# Antibody Fv design against a HypC/HybG/HupF family hydrogenase formation chaperone

Target, from a Candidatus Woesearchaeota archaeon: MCLAIPGKVVKVEKGFATIDYSGEQRKASTELVDVDAGDYVIVQAQFIIQKIPEKEAIEAIKVWQDKK

Starting Fv, numbered sequentially along each chain: VH: QVQLVQSGGGVVQPRRSLRLSCAASGFTFSNSWMHWVRQAPGKGLEWVAVISSDGSEKYYADSVKGRFTVSRDNSKNTLYLQMNSLRAEDTSVYYCARVRNDDDDDDLSLGPLETWGQGTLVTVSS VL: QPVLTQPPSASGSPGQRVTISCSGSSSNDGAYIVNWYQQLPGTAPKLLIYSSKYRHSGVPDRFSGSKSGTSASLAISGLQSEDEAVYYCAASFISLPGRVVFGGGTKLTVL

Backbone model:
Amino acid sequence: MCLAIPGKVVKVEKGFATIDYSGEQRKASTELVDVDAGDYVIVQAQFIIQKIPEKEAIEAIKVWQDKK
Amino acid sequence: QVQLVQSGGGVVQPRRSLRLSCAASGFTFSNSWMHWVRQAPGKGLEWVAVISSDGSEKYYADSVKGRFTVSRDNSKNTLYLQMNSLRAEDTSVYYCARVRNDDDDDDLSLGPLETWGQGTLVTVSS
Amino acid sequence: QPVLTQPPSASGSPGQRVTISCSGSSSNDGAYIVNWYQQLPGTAPKLLIYSSKYRHSGVPDRFSGSKSGTSASLAISGLQSEDEAVYYCAASFISLPGRVVFGGGTKLTVL
């Protein structure tokens, strides 16, 4: 259902960002959206497609964790 | 040093089969997506196939789908292309190529083709 | 099936600047990343530019890339005789996971 859980940008290097998902890190392209470390983002097909304000991202992550 | 060494090319008759090999060294083969790209004499590059790092995903160009099978043996660090039902238009130099993956712990498919093999000529002729 | 269009040829004199275009459409096929490859006569292609604008290790800074909308460009300044090669753009599309689309290639002649 929700494939778009927000992740937090850890670092950005040469067109790719490292995104943290509660301790698991994955890379995504910054081709579409410029980002900085600390930003919260939505990723699809290894592209960052959107930045999410921190408050909304934290709330979305809590909702996902509470469904557990 | 990162290296891809190809073998298995040659001259074959139409409707026959041939298997190409690409031996990898100098990197963690099982963490890299791998591609086949071909080039007909005097023509441009044509993407042929891709296989994911663990072999679970495979994609093919429409021109070869149903006839070619990409595979890998991660215990032997080797990539393969099985080419069946060969046609004259399959005559090309075939290149294997490795997707760039700086971290080796990430299943990244979007990177560029950083390392290329030397190429193997396949000629389909009666 | 997405298509990347390049001019079939380009030329320039030593010391000049040349640009090679690469056109596609993101509206039909979604977002994409462009990489550039150089193929010297008789050799395998080599990665030149990745993610539209980043130079691969060892590539001189007179090579640069850019992308705007559905169009990408490779620029070569201070043209030298060893730059005579065929240049390919290639794209990876969000809508086509794992696949790569090559442009037709541009043969650069150094006069």
């Amino acid at each position: 259902m929700c494939l778009a859980i927000p992740g937090k940008v850890v670092k950005v290097e040469k067109g790719f960002a490292t995104i943290d998902y509660s301790g698991e890190q994955r890379k995504a392209s910054t081709e579409l959206v410029d980002v900085d470390a600390g930003d919260y983002v939505i990723v699809q097909a290894q592209f960052i497609i959107q930045k999410i304000p921190e408050k909304e991202a934290i709330e979305a992550i809590k909702v996902w964790q509470d469904k557990k | 040093q990162v290296q891809l060494v190809q073998s298995g090319g040659g001259v074959v008759q139409p409707r026959r089969s041939l298997r190409l090999s690409c031996a990898a060294s100098g990197f963690t083969f099982s963490n890299s997506w791998m591609h086949w790209v071909r080039q007909a004499p005097g023509k441009g590059l044509e993407w042929v196939a891709v296989i994911s790092s663990d072999g679970s995903e495979k994609y093919y160009a429409d021109s070869v789908k149903g006839r070619f099978t990409v595979s890998r043996d991660n215990s032997k660090n080797t990539l393969y292309l099985q080419m069946n039902s060969l046609r004259a238009e399959d005559t090309s130099v075939y290149y294997c190529a490795r997707v760039r993956n700086d971290d080796d712990d990430d299943d990244l498919s979007l990177g560029p083709l950083e390392t290329w093999g030397q190429g193997t000529l396949v000629t389909v002729s009666s | 099936q997405p298509v990347l269009t390049q001019p079939p040829s380009a030329s320039g004199s030593p010391g000049q600047r040349v640009t090679i275009s690469c056109s596609g459409s993101s509206s039909n096929d979604g977002a994409y990343i462009v990489n550039w490859y150089q193929q010297l006569p008789g050799t395998a292609p080599k990665l030149l530019i990745y993610s539209s604008k980043y130079r691969h290790s060892g590539v001189p800074d007179r090579f640069s890339g850019s992308k705007s909308g559905t169009s990408a460009s490779l620029a070569i300044s201070g043209l030298q005789s060893e730059d005579e090669a065929v240049y390919y753009c290639a794209a990876s599309f969000i809508s086509l996971p794992g696949r790569v689309v090559f442009g037709g290639g541009t043969k650069l002649t150094v006069l």

All structures and effects on binding described here came from computational predictions of the complex, not from measurements.

## Heavy CDR3 and light CDR1 and CDR2

With heavy D102S, the modelled complex seemed about as tightly bound as that of the starting design, which remained the parent. The parent could not be placed on the target with confidence, so the original contacts of this aspartate, the first of a run in CDR3, were unknown. The smaller, neutral serine made a hydrogen bond to target K27, but this brought no clear benefit.

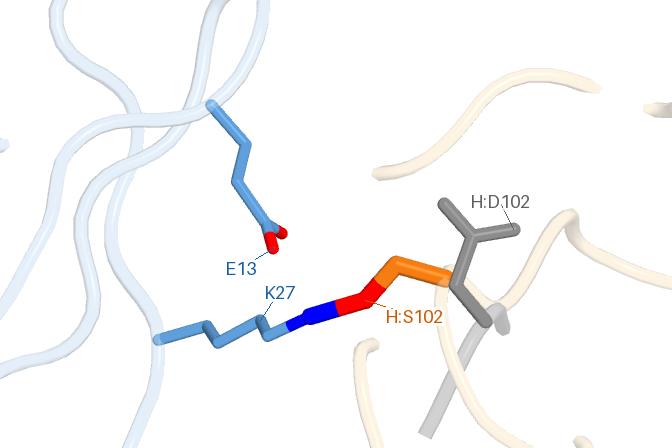
Heavy D102S, with the old side chain in gray, the new one in orange and target E13 and K27 in blue. Only one of the repeated predictions is pictured each time, with dashes for its possible hydrogen bonds; the discussion ignores those that don't recur across predictions.

Heavy D106S + S109P was predicted to hinder binding and was dropped. The pair removed a negative charge from CDR3 and introduced a proline, which restricts the backbone and lacks an amide hydrogen to donate. Neither parent nor variant docked reliably, so contacts could not explain the loss, and neither substitution could be blamed alone.

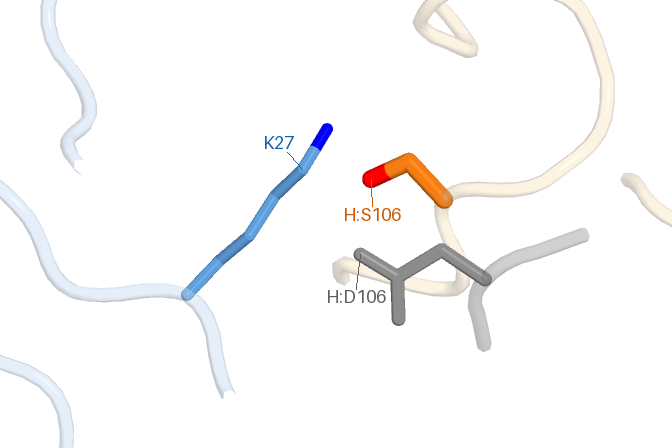
Heavy D106S near target K27, with the old binder laid onto the new pose.

The heavy D103Y variant's computed affinity was about the same as the parent's. The tyrosine offered a large aromatic surface in place of a short acidic side chain, yet formed no consistent contact with the target. It was not kept.

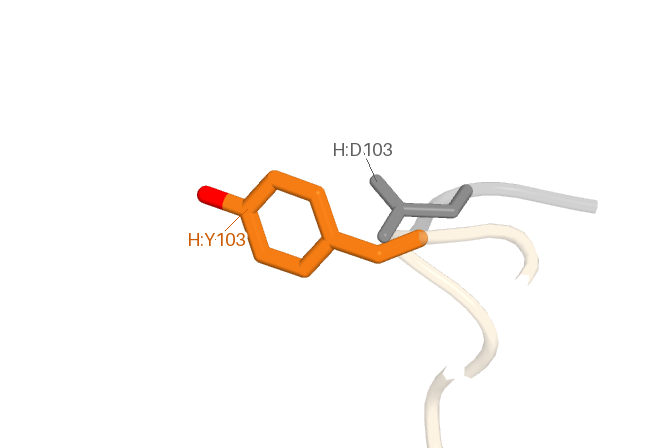
Heavy D103Y, with the old binder laid onto the new pose and no target residue close enough to draw.

Following light A31I, the binder was expected to bind more weakly, and the alanine stayed. Isoleucine added branched bulk to CDR1 and may have been harder to accommodate, but with both poses uncertain, no particular clash could be identified.

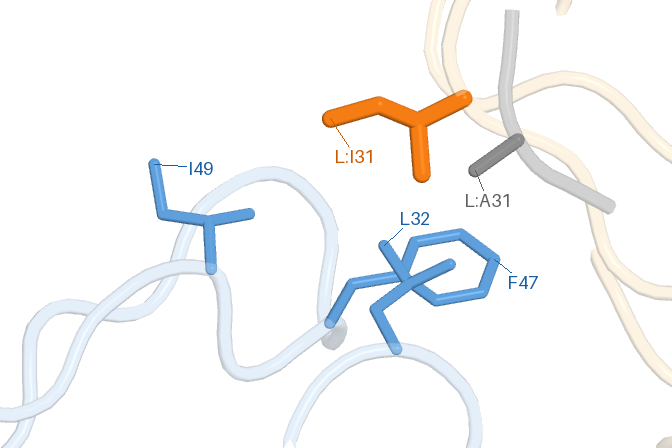
Light A31I with target L32, F47 and I49.

Modelling suggested that, upon heavy D103A, the binder roughly retained its affinity. Its placement was still unresolved, and the parent stood. Aspartate, tyrosine and alanine had now fared alike at this CDR3 position, implying that neither size nor charge mattered much there in the starting design.

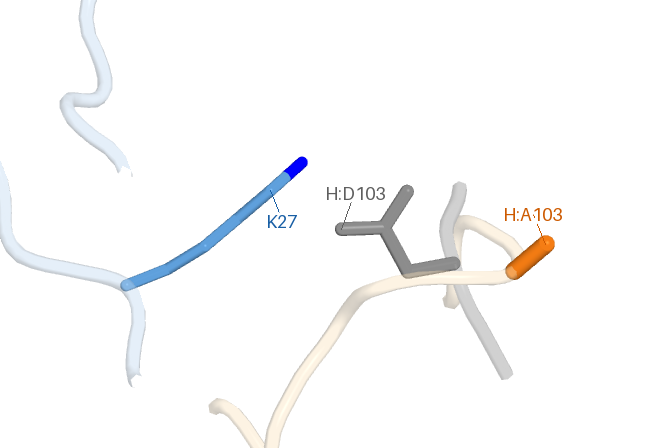
Heavy D103A with target K27.

As a result of heavy D102H, little predicted affinity was gained or lost. Histidine replaced the acid with a mostly neutral ring able to donate or accept hydrogen bonds, but the model gave no dependable contacts for it. Like serine at the same position, it was not adopted.

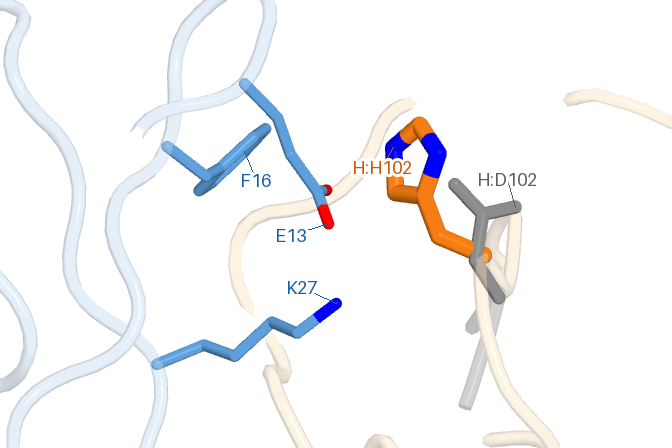
Heavy D102H with target E13, F16 and K27.

With heavy D107S, the predicted complex seemed about as tightly bound as before. The substitution removed the charge at the far end of the aspartate run while leaving a small polar side chain. The binding mode remained unclear, and D107 was retained.

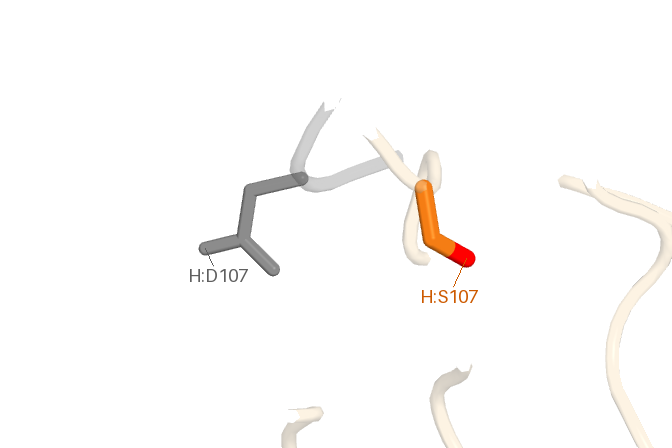
Heavy D107S, with the old binder laid onto the new pose and no target residue within drawing range.

For this binder, light Y54D was computed to be roughly binding-neutral and was set aside. Exchanging an aromatic ring in CDR2 for a carboxylate was a big chemical change, but without a trustworthy pose on either side, it revealed little about what the position could contribute.

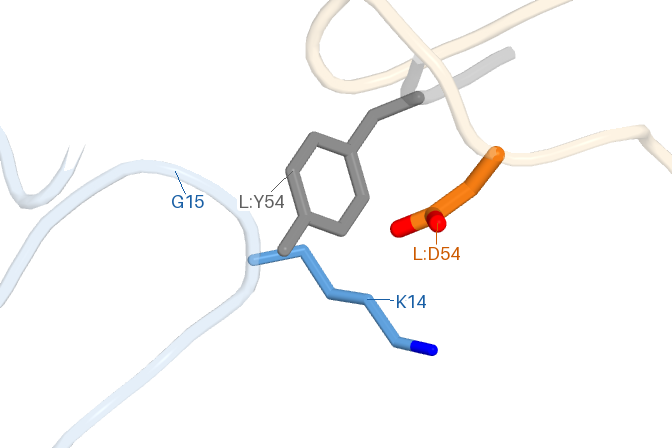
Light Y54D with target K14 and G15.

The light I33V variant's predicted affinity was higher than the parent's, and it became the new parent. The complex now had a credible pose, in which this CDR1 valine rested against target E31 and F47. Valine kept the branched, hydrophobic character of isoleucine while being one carbon shorter. The smaller side chain may have let the light chain settle against the F47 ring, although the isoleucine's own contacts were too uncertain to compare.

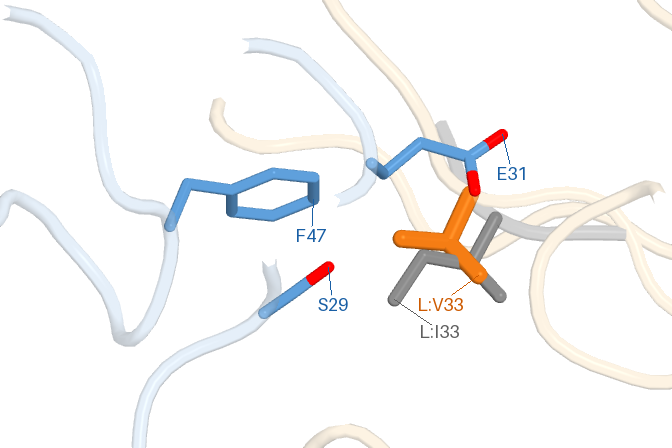
Light I33V with target S29, E31 and F47.

## Heavy CDR3 and light CDR3

Following heavy L108N, the binder was predicted to bind more weakly. In the parent, the leucine lay against target F16 and K27, while with asparagine the model no longer settled on a reliable pose. An aromatic ring and the hydrocarbon stretch of a lysine offer a largely nonpolar surface, which probably suited leucine better than a polar amide of similar size. The leucine stayed.

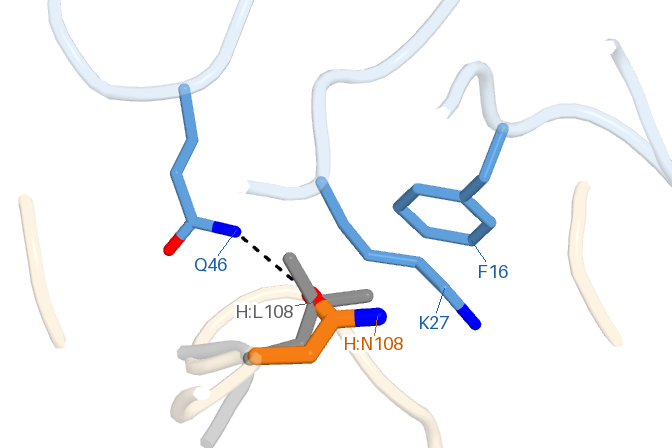
Heavy L108N with target F16, K27 and Q46.

Modelling suggested that, upon heavy S109Y, the binder gained affinity. The serine had hydrogen-bonded to target Q46 through both its backbone and its side chain. Tyrosine preserved the backbone bond, leaned against Q46 and made a hydrogen bond to the backbone of target A45. Its ring presumably covered more of the glutamine while carrying a hydroxyl out to a new partner. The substitution joined light I33V in the parent.

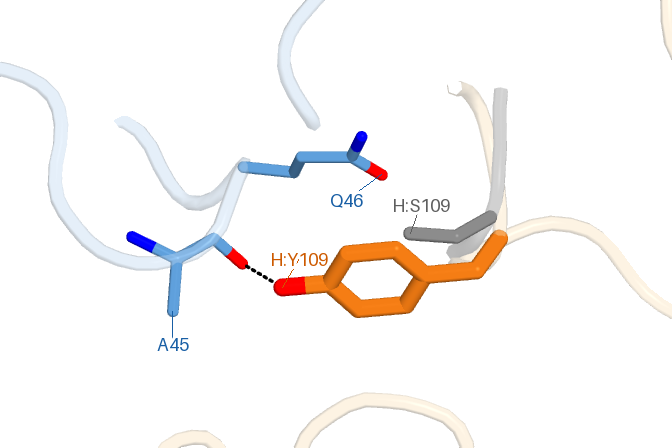
Heavy S109Y with target A45 and Q46.

As a result of light I94R, predicted affinity was gained, and this variant became the parent. The CDR3 isoleucine had sat against target Q44 and F47. Arginine maintained those contacts, extended to target I49 and added a hydrogen bond to Q44. Its long aliphatic stem could apparently stand in for a hydrophobic residue while its polar tip engaged the glutamine.

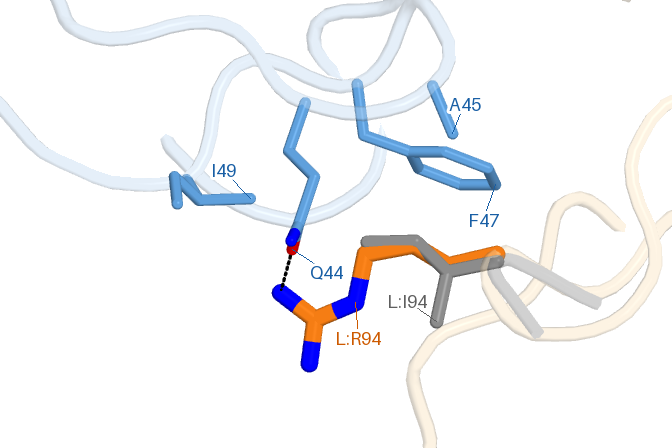
Light I94R with target Q44, A45, F47 and I49.

With heavy L108F + light R94I, the modelled complex seemed more tightly bound, and both substitutions were carried forward. Where heavy L108 had touched target F16 and K27, the phenylalanine lay across K27, A28 and Q46. Heavy D105 also came to rest against K27, although heavy L110 lost a backbone hydrogen bond to Q46. The restored light I94 still met target Q44 and F47, but gave up the arginine's hydrogen bond and its reach to I49.

Because light R94I undid the previous step, this variant differed from the earlier heavy S109Y parent only by heavy L108F, and it outperformed that design too. The gain could therefore be traced to the phenylalanine, whose broad ring plausibly fitted this surface better than leucine. Heavy F108 was never tested together with light R94.

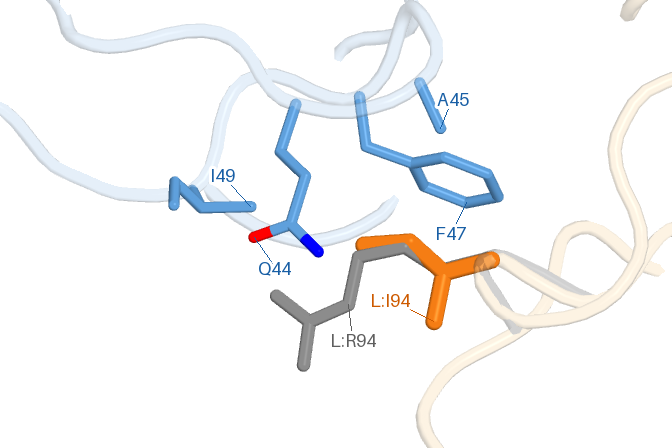
Light R94I with target Q44, A45, F47 and I49.

Heavy Y109G + light S92G was predicted to hinder binding severely and was discarded. In the parent, heavy Y109 engaged target A45 and Q46, whereas light S92 only grazed F47. The variant could not be positioned with confidence. Losing the tyrosine seemed the likelier cause, given its larger role at the interface, but either glycine could also have loosened its CDR3 loop, and their effects were not separated.

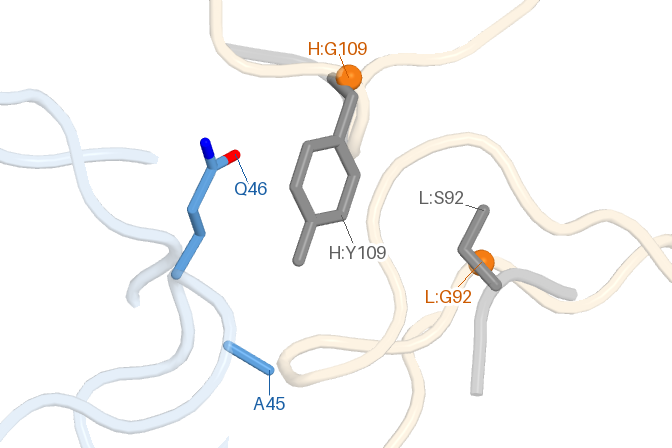
Heavy Y109G + light S92G near target A45 and Q46, with the variant laid onto the earlier design's pose.

The heavy L110F variant's computed affinity was far lower than the parent's. The leucine had nestled against target Q46 and F47, and with phenylalanine no convincing pose remained. The same exchange had been favorable at heavy 108, but here the space probably could not take a wider, rigid ring. The parent kept L110.

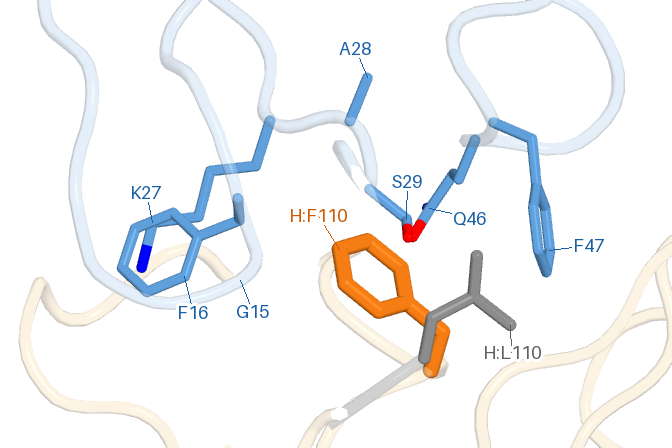
Heavy L110F with target residues including F16, K27, Q46 and F47.

Following heavy D104S + Y109G, the binder was expected to bind much more weakly, and the pair was rejected. Heavy 104 only brushed target K27, whether as aspartate or serine. Glycine at heavy 109 held on to the backbone hydrogen bond to target Q46, but lost the ring's contact with that residue and the bond to the A45 backbone.

The effects spread along the loop. Heavy D105 lost both its packing against K27 and its hydrogen bond to the K27 backbone, and heavy D107 lost its backbone bond to Q46. A regained backbone bond from heavy L110 to Q46 and a new contact between light Y50 and target F16 did not compensate. Both variants containing heavy Y109G had suffered large predicted losses, which pointed to the tyrosine as an anchor, though that substitution was never made alone.

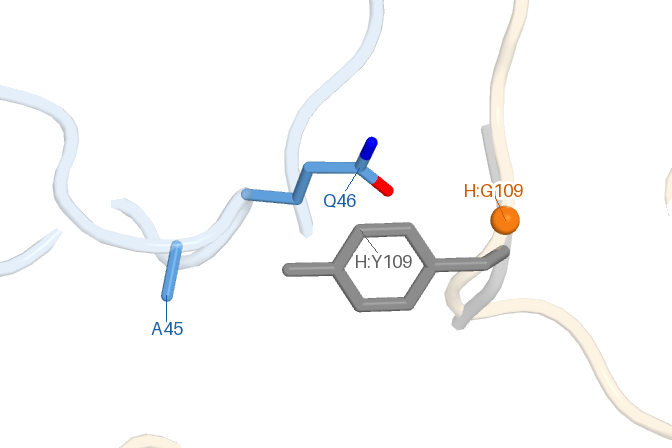
Heavy Y109G with target A45 and Q46.

## The light chain's contacts in CDR2 and CDR3

Modelling suggested that, upon light S52V, the binder lost a great deal of affinity. The CDR2 serine had hydrogen-bonded to target E31, whereas valine, with no hydroxyl to offer the carboxylate, made only glancing contact. Elsewhere, heavy F108 came away from target A28 and Q46, and light Y54 from G15, despite a new salt bridge between heavy D105 and target R26. These distant changes suggested that the serine helped set the alignment of the whole Fv, and it was retained.

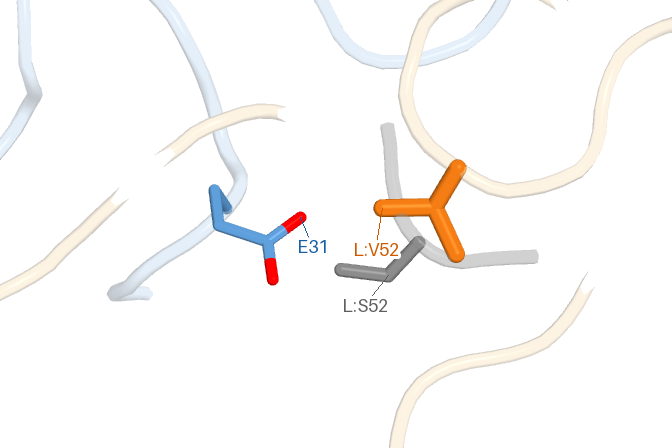
Light S52V with target E31.

As a result of light I94V, predicted affinity was lost, and the parent was unchanged. Isoleucine had spanned target Q44 and F47, but the shorter valine reached only F47. Together with the earlier gain from arginine, this suggested that the position needed enough length to meet Q44. The same trimming that had helped at light 33 cost a contact here.

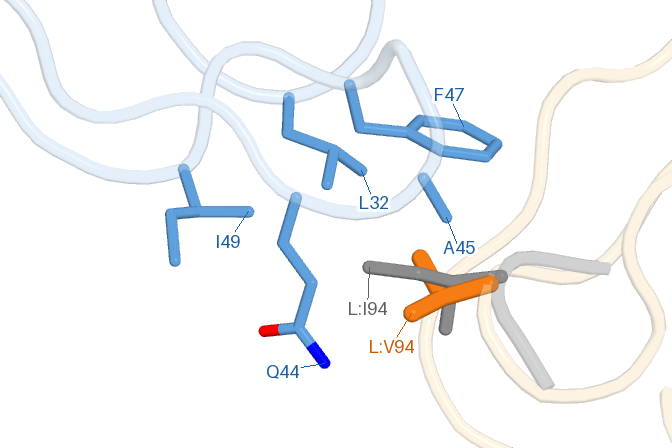
Light I94V with target L32, Q44, A45, F47 and I49.

## The whole complex

The best design overall carried heavy L108F + S109Y and light I33V. Its interface was modelled with confidence, and its predicted binding was far better than that of the starting design.

Final Fv: VH: QVQLVQSGGGVVQPRRSLRLSCAASGFTFSNSWMHWVRQAPGKGLEWVAVISSDGSEKYYADSVKGRFTVSRDNSKNTLYLQMNSLRAEDTSVYYCARVRNDDDDDDFYLGPLETWGQGTLVTVSS VL: QPVLTQPPSASGSPGQRVTISCSGSSSNDGAYVVNWYQQLPGTAPKLLIYSSKYRHSGVPDRFSGSKSGTSASLAISGLQSEDEAVYYCAASFISLPGRVVFGGGTKLTVL

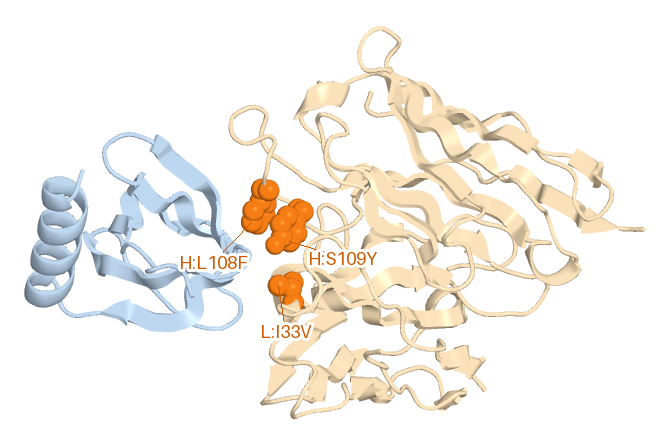
The final complex, with the target in pale blue, the binder in pale orange and the side chains that differ from the start as orange spheres.

## What the target wants from a binder

The predictions favored an interface centered on target Q46 and F47, with heavy CDR3 supplying a short hydrophobic stretch. Heavy 108 did best as phenylalanine, lying over target K27, A28 and Q46, and worse as polar asparagine. Heavy 109 did best as tyrosine, which combined packing against Q46 with a hydrogen bond to the A45 backbone. Heavy 110 preferred leucine to phenylalanine beside Q46 and F47. Backbone hydrogen bonds from heavy D107 and Y109 to Q46 accompanied this packing.

On the light chain, the models favored a compact valine at 33 against target E31 and F47, and a side chain at 94 long enough to reach Q44, such as isoleucine or arginine. Target E31 appeared to want polar partners, taking a hydrogen bond from light S52 and a salt bridge from framework residue light K67. Light Y50 and Y54 lay against target K14, with Y54 also covering G15, and light A31 met L32.

The predictions argued most strongly against a bulky ring at heavy 110, replacing the hydroxyl at light 52 with a nonpolar group, and variants with glycine at heavy 109. Shortening light 94 and enlarging light 31 were also unfavorable. Single substitutions at heavy 102, 103 and 107 and light 54 made little difference, but they were tried only in the poorly placed starting design. Their preferences in the final pose remained open, notably at heavy D102, which sat close to the like charge of target E13.